# Fitting a Nanobody to the Helical Face of a Cytochrome c Domain

A helical surface rich in alanine poses a problem of fit. Its small methyl groups give a partner little to hold, and the polar and charged side chains among them are costly to strip of water. The site considered here, on a cytochrome c domain-containing protein, is such a surface, and the binder is a nanobody.

Target sequence: MLCLSMVVILFACNGRDENKASGTDGWLKGDENQKLETIAKQLRGFDMAMVETGYRYQELYWAGKDENWEYASYQAEKIKVAIENGLERRPKRAESAQNFLNVALPEIDRAIASKDTAQFTQAFAALTANCLACHALEKVAYVTVKTPVERQSPVRK

Starting nanobody: EVQLVESGGRLVRTGGSLRLSCAASGRNFIISNMGWFRQAPGKEREVVAAIIWFSGRAWHADFVKGRFTISRDNAKNTVYLQMNSLKPEDTAVYYCAAVTEDTRTGEYKMYWGQGTQVTVSS

Here is the predicted structure of the unmutated complex.
Amino acid sequence: MLCLSMVVILFACNGRDENKASGTDGWLKGDENQKLETIAKQLRGFDMAMVETGYRYQELYWAGKDENWEYASYQAEKIKVAIENGLERRPKRAESAQNFLNVALPEIDRAIASKDTAQFTQAFAALTANCLACHALEKVAYVTVKTPVERQSPVRK
Amino acid sequence: EVQLVESGGRLVRTGGSLRLSCAASGRNFIISNMGWFRQAPGKEREVVAAIIWFSGRAWHADFVKGRFTISRDNAKNTVYLQMNSLKPEDTAVYYCAAVTEDTRTGEYKMYWGQGTQVTVSS
Repeated sequence: MLCLSMVVILFACNGRDENKASGTDGWLKGDENQKLETIAKQLRGFDMAMVETGYRYQELYWAGKDENWEYASYQAEKIKVAIENGLERRPKRAESAQNFLNVALPEIDRAIASKDTAQFTQAFAALTANCLACHALEKVAYVTVKTPVERQSPVRK
Repeated sequence: EVQLVESGGRLVRTGGSLRLSCAASGRNFIISNMGWFRQAPGKEREVVAAIIWFSGRAWHADFVKGRFTISRDNAKNTVYLQMNSLKPEDTAVYYCAAVTEDTRTGEYKMYWGQGTQVTVSS
């Protein structure tokens, strides 16, 4: 009589889909792959990265105007992260974003490190120009950009 | 409003050199960036090189790195593209582009030149 029969029984019960529904009120349905596809769909694409970037772009502008260099550095880094995350979800846009990531963002980082408002103003203009350039390459040139006029948050220096 | 005028495109042999120029003119503008794009027949327009105006820092696409050099003359509102070691696949219409800020409104706009033909023969 072999003791191996109990081990075989234990492995035979594995692999059943016990995850029929997940999340609040079971909104994630199906097997693991179906749930991941639902989550991936809810994350959307590069358009959500642009929503985040748009907000942070405005905060970056006001941070520089306030000479709040730590907040400016924070927002510039988060813009980089937002774009990189969007490119992970939509890698076909990577070529269009190269100048923004490799030239314009480093220029703003240098201007922030200088703590010079004139340099920041020039680097921010170059960052804005790269927004338009990428939009033209991606055939959404109608998404135009203007220097911020009103503050969007209560953050002040 | 801003106008861009390219010049310098012509026929050259493989291995040859060519320099393109693009001058910006108009009223009430500050140049933020300028660059060169190209479009070969049946292909999409692609960026070749770009330059941040105030700092002069440049970017070049990988397919031209080491062969093409973008530069600018602030006083003349002019951007250049020095093209060396030309190949038949460099044959295209080359377009100058600029992003400017309107000094009255703060609005950013992108302008394009009419293009200049570069043809590289075997």

All structures, and all effects of a change on binding, are computed rather than measured. Residues are numbered sequentially along each chain, without an antibody numbering scheme. Each variant is compared with the parent sequence, the best design up to that point.

## CDR1 and CDR2 against the helices

The first variant carries N33L, in CDR1, and the change appears favorable to predicted binding. Asparagine rests against target A129, whereas leucine lies against both A129 and N130, and binder Y108 also gains contact with A129. A nonpolar side chain of this shape probably suits the alanine surface better than an amide does. N33L is carried forward.

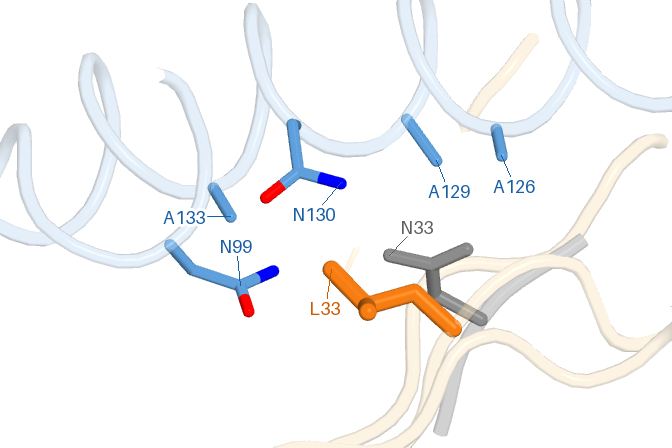
N33L is shown near target A129 and N130, with the old side chain gray, the new one orange and target residues blue. Only one of the repeated predictions is pictured each time, with dashes for its possible hydrogen bonds; the text follows the consensus of the predictions, so the two can differ.

R57S/E101Q, placed in the parent sequence, shifts predicted binding favorably. In CDR2, R57 forms a salt bridge with target E107 but also lies against the positively charged target R110. Serine hydrogen bonds to E107 without that repulsion. In CDR3, E101 has no steady partner, and glutamine only grazes target T147. Relief of repulsion is a plausible cause, although neither change is tested alone. Both join the parent sequence.

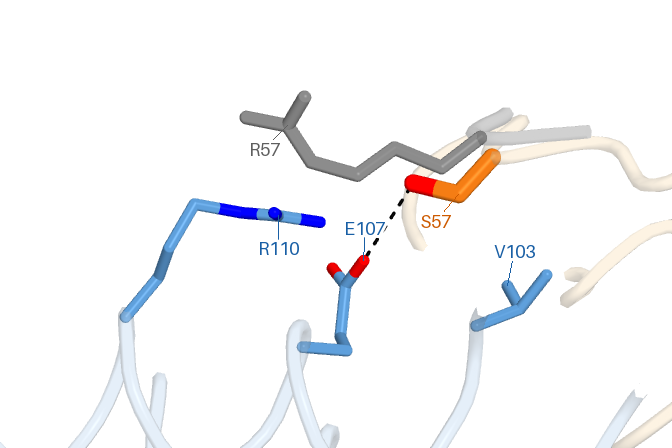
R57S is shown beside target V103, E107 and R110.

Grafting I52F/V99Y onto the parent sequence greatly loosens its predicted grip. Binder I52, in CDR2, sits against target V103, E107 and A126, while binder V99, in CDR3, meets target A129 and L132. The variant cannot be placed reliably on the target, so its contacts are unknown. Either ring, or both, may be too large for the space, and the pair is set aside.

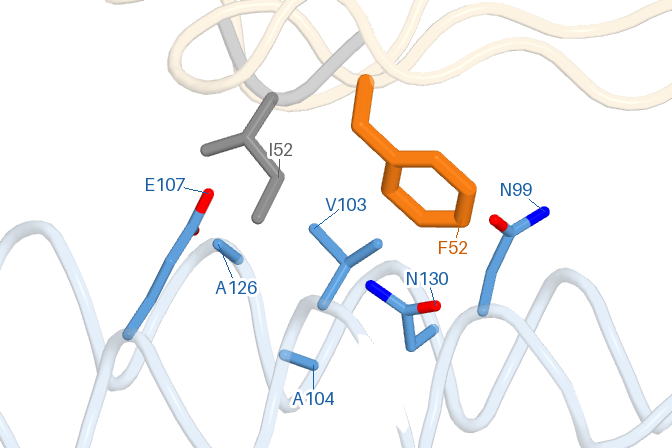
I52F is shown among target V103, A104, E107 and A126.

Introduce A58W/W59Y in CDR2, and the result is essentially no shift in computed binding. Binder position 58 only brushes target V103, whether it holds alanine or tryptophan. Tyrosine at 59 covers target Q98, N99 and V103 as tryptophan does, although binder Y108 loses contact with target L132. The parent sequence stands.

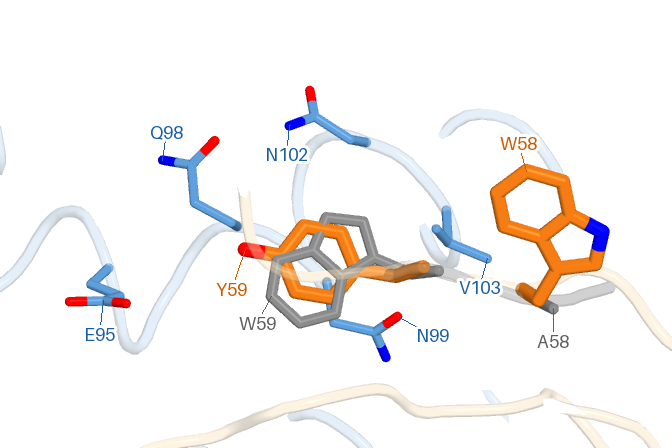
A58W/W59Y is shown with target Q98, N99 and V103.

For L33D, the direction of predicted binding is steeply downward. Aspartate trades leucine's packing against target A129 and N130 for a hydrogen bond to N130, and binder V99 parts from target L132. One hydrogen bond probably cannot repay the cost of drawing a carboxylate out of water. Leucine stays.

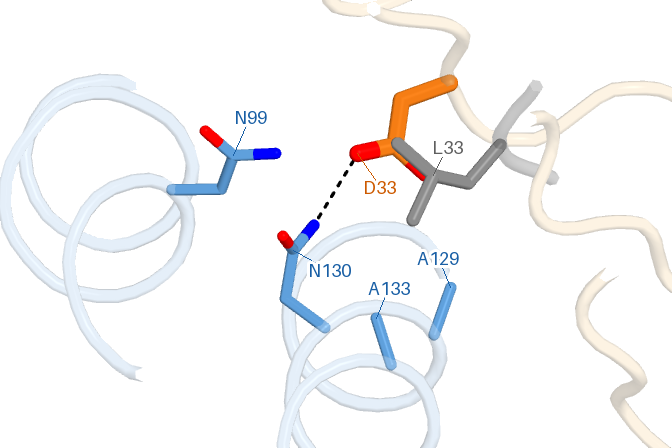
L33D is shown next to target A129 and N130.

## The aromatic residues of CDR2

It seems that F54N, placed in the parent sequence, is strongly unfavorable to modelled binding. The phenyl ring spans target E107, Q122 and A123, whereas asparagine scarcely reaches Q122. Even polar residues such as glutamate and glutamine offer methylene groups for a ring to cover, and losing that coverage is the likely penalty. The change is rejected.

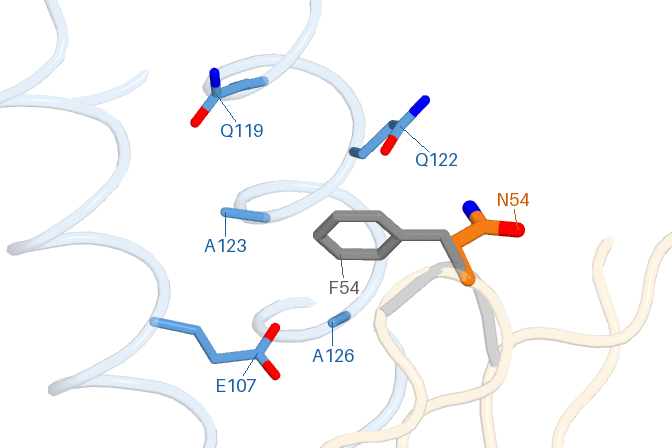
F54N is shown with target E107, Q122 and A123.

W59Y on its own leaves predicted binding about where it was. Either ring lies across target Q98, N99 and V103, suggesting that the smaller aromatic is sufficient here. Binder Y108 again loses target L132, at no evident net cost. The parent sequence keeps tryptophan.

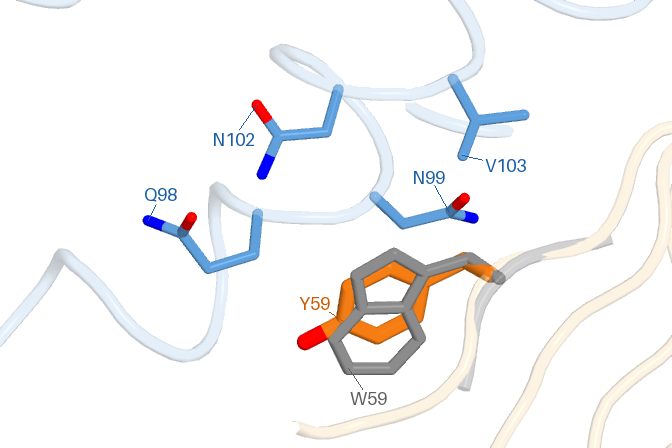
W59Y is shown against target Q98, N99 and V103.

Grafting F54N/M110A onto the parent sequence is predicted to loosen its grip severely. The pair removes both the ring that covers target E107, Q122 and A123 and the CDR3 methionine that covers target A133 and A136. No dependable model of the complex emerges. Because F54N is already very damaging alone, the effect of M110A cannot be read from this result. Neither is kept.

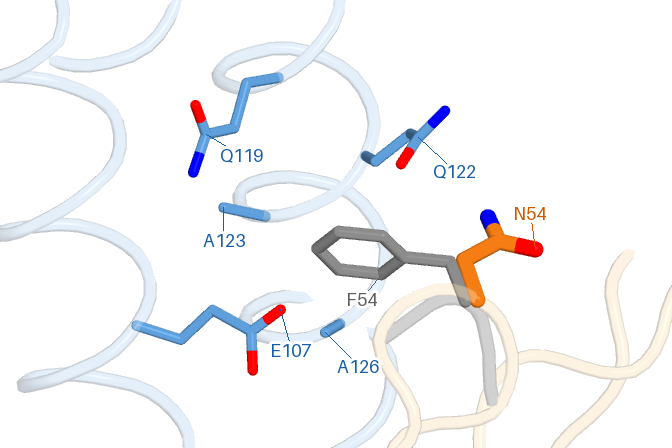
F54N, from the paired variant, is shown near target E107, Q122 and A123.

## CDR3 along the alanine-rich helix

Introduce M110Y, and predicted binding declines sharply. Flexible methionine fits against target A133 and A136, but the tyrosine variant has no trustworthy bound arrangement, so contacts cannot explain the loss. The rigid ring or its hydroxyl may be hard to accommodate. Methionine remains.

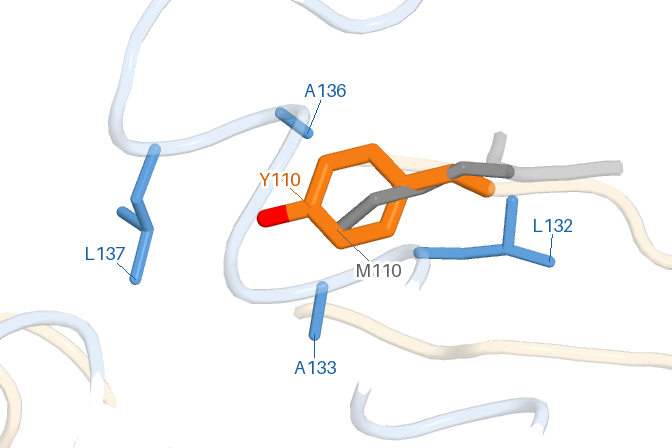
M110Y is shown with target L132, A133, A136 and L137.

With V99I, the computed effect on binding is downward. Isoleucine keeps valine's contacts with target A129 and L132 and adds A133. Meanwhile binder M110 loses A133, and binder Y108 loses L132. The extra carbon seems to gain its contact by crowding its neighbors, and valine is retained.

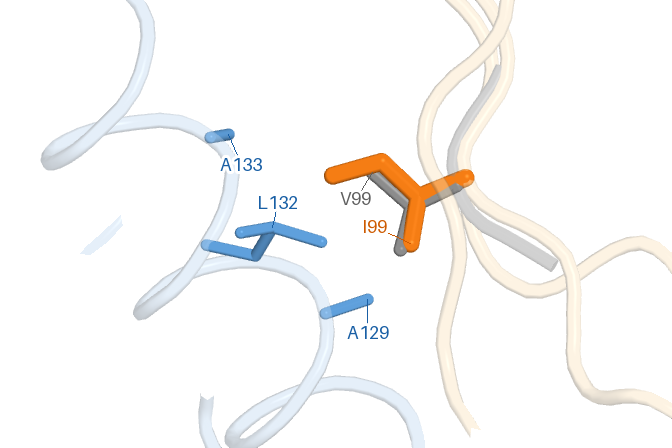
V99I is shown beside target A129, L132 and A133.

## CDR2 and its polar neighbors

A50D appears inconsequential for predicted binding. Alanine makes only glancing contact with target N99, and aspartate forms a hydrogen bond to it. The new bond may just offset the cost of partly desolvating a charge. The change is not adopted.

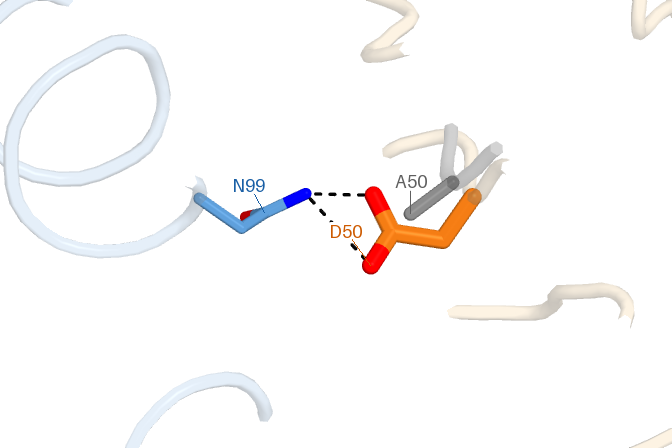
A50D is shown with target N99.

F54Y, placed in the parent sequence, leaves modelled binding much as it was. Tyrosine preserves the ring's contacts with target E107, Q122 and A123 and adds a hydrogen bond to E107, while binder Y108 loses target L132. The ring is probably what matters, since the hydroxyl brings no net benefit. Phenylalanine stays.

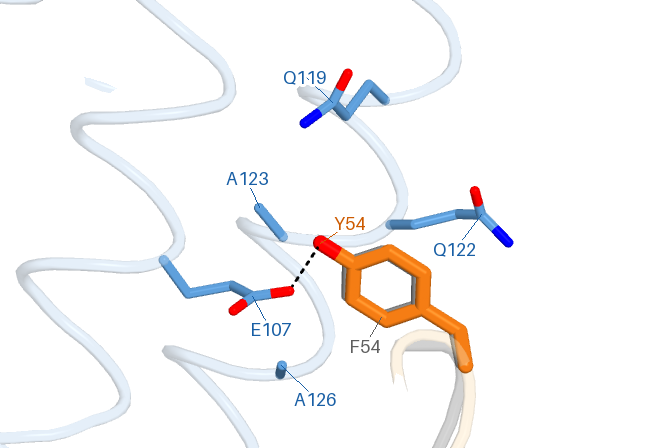
F54Y is shown against target E107, Q122 and A123.

Grafting F54V onto the parent sequence loosens its expected grip. Valine still meets target Q122 but gives up E107 and A123. The loss is milder than with asparagine, which suggests that a small hydrophobic group recovers part of what the broad ring supplies. The variant is discarded.

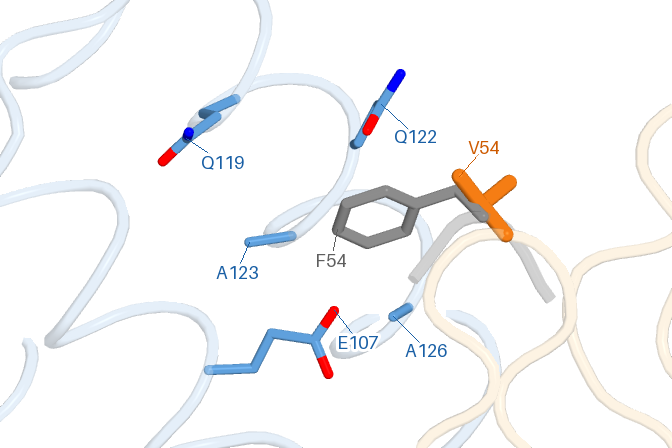
F54V is shown near target E107, Q122 and A123.

## Where CDR1 and CDR3 share a helix

Introduce S32I/M110F, and there is no appreciable shift in predicted binding. In CDR1, isoleucine settles against target A125 and A129, which serine only skims. Phenylalanine keeps methionine's contacts with target A133 and A136. This hints that the hydroxyl is the difficulty in M110Y, but a gain from S32I could also be masking a loss from M110F. Neither is carried forward.

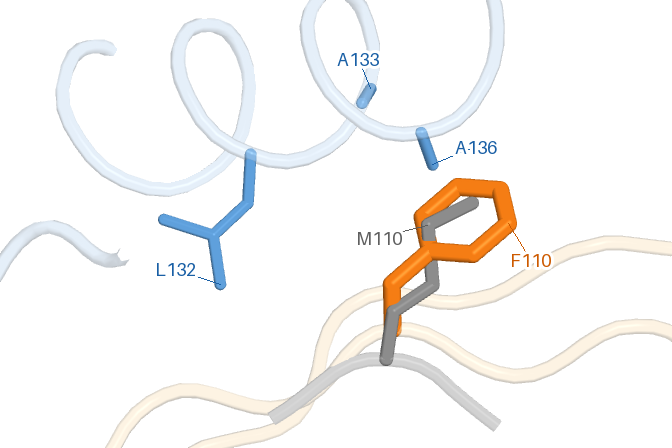
M110F is shown with target L132, A133 and A136.

For L33V, computed binding moves far downward. Valine contacts target A126 in place of A129 and N130, and binder V99 loses target L132. Binder S57 gains a hydrogen bond to target R110 and binder Y108 gains contact with target A129, but these do not compensate. Hydrophobicity alone seems insufficient without leucine's reach and shape, so leucine is kept.

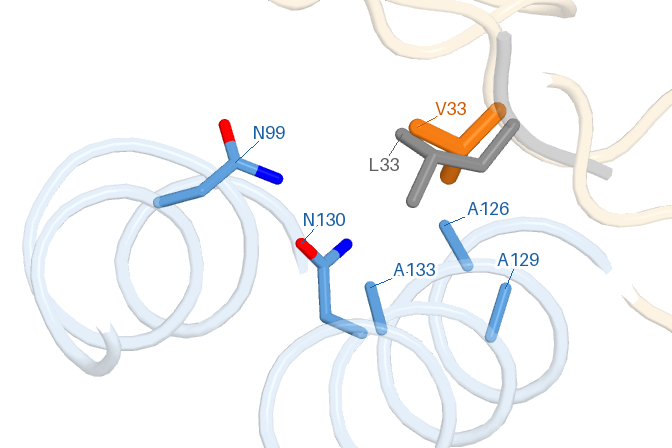
L33V is shown among target A126, A129 and N130.

It seems that S32Q is favorable to predicted binding. Where serine hardly reaches target A125 and A129, the longer glutamine rests against A125. Its methylene groups may cover the alanine while its amide stays solvated. S32Q enters the parent sequence.

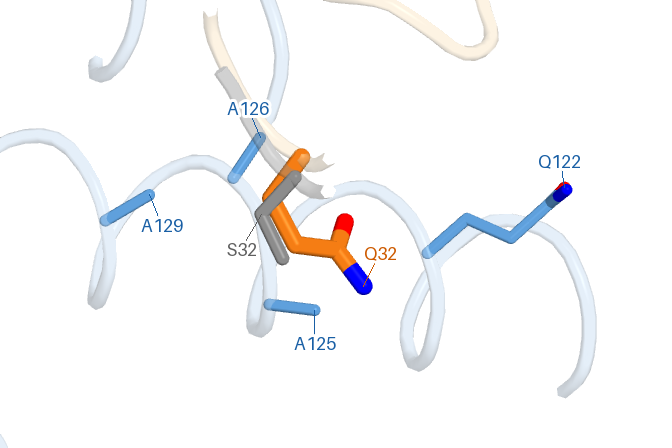
S32Q is shown beside target A125 and A129.

L33F, placed in this parent sequence, shifts predicted binding unfavorably. The ring keeps target N130 but exchanges A129 for target N99. Binder V47 gains a backbone hydrogen bond to target E95, and binder W112 meets target L137, yet binder V99 and M110 lose target L132 and A136, respectively. Such scattered effects suggest that the larger side chain tilts the nanobody. Leucine remains.

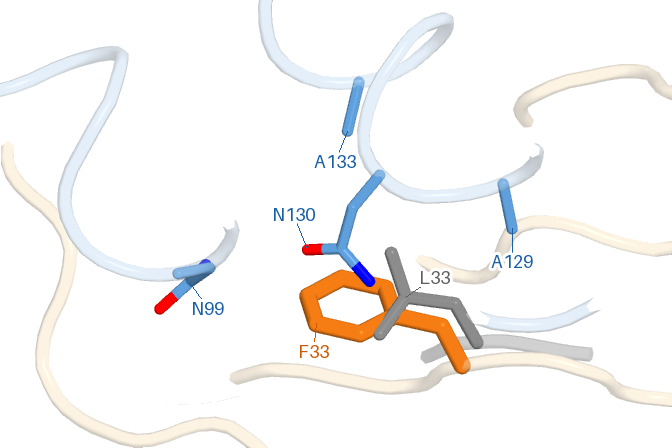
L33F is shown with target N99, A129 and N130.

Grafting V99A/Y108W onto the parent sequence loosens its modelled grip. Alanine keeps target A129 but falls short of L132. Tryptophan retains tyrosine's contacts with target A125, T128, A129 and L132 and adds a hydrogen bond to T147, while binder M110 loses target A136. Lost packing may outweigh the new bond, although the two CDR3 changes cannot be separated. Both are dropped.

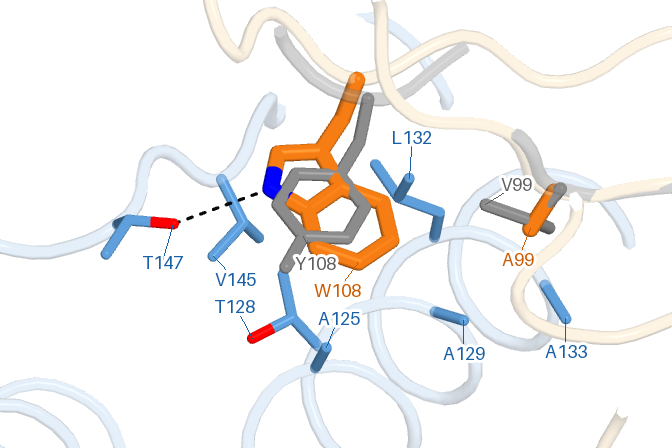
V99A/Y108W is shown with target A125, T128, A129, L132 and T147.

## The interface as a whole

The best design carries S32Q/N33L/R57S/E101Q. It is predicted to bind far better than the starting nanobody, and its interface is modelled with confidence.

Final sequence: EVQLVESGGRLVRTGGSLRLSCAASGRNFIIQLMGWFRQAPGKEREVVAAIIWFSGSAWHADFVKGRFTISRDNAKNTVYLQMNSLKPEDTAVYYCAAVTQDTRTGEYKMYWGQGTQVTVSS

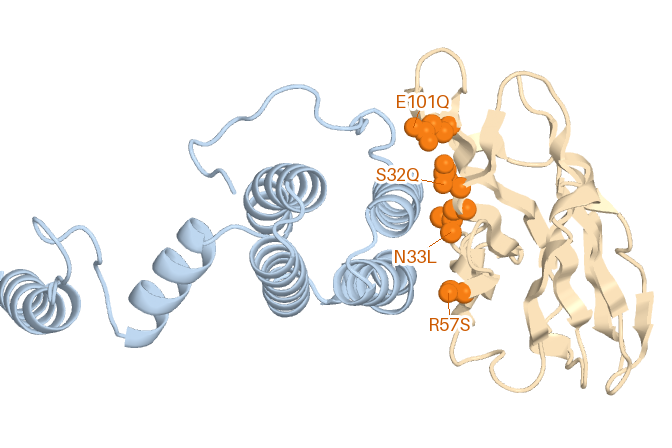
The final complex is shown with the target pale blue, the binder pale orange and the side chains that differ from the start as orange spheres.

Along the helix bearing target A125 to A136, the predictions favor closely sized, largely nonpolar side chains: binder L33, V99, Y108 and M110, with Q32 alongside. Position 33 prefers leucine to polar, charged, shorter or aromatic alternatives. Isoleucine at binder position 99 and tyrosine at 110 are best avoided.

Around target V103 and E107, the predictions favor an aromatic ring at binder position 54, accept tryptophan or tyrosine at 59, and support keeping I52. Binder S55 and S57 supply neutral hydrogen bonds to E107, though the evidence for positions 52 and 57 comes from paired changes. In the framework, F37 meets target L137 and E44 forms a salt bridge with target K139, but neither is varied. Overall, the predictions favor preserving the packing across these helices, and they give no reward for a new hydrogen bond that comes at its expense.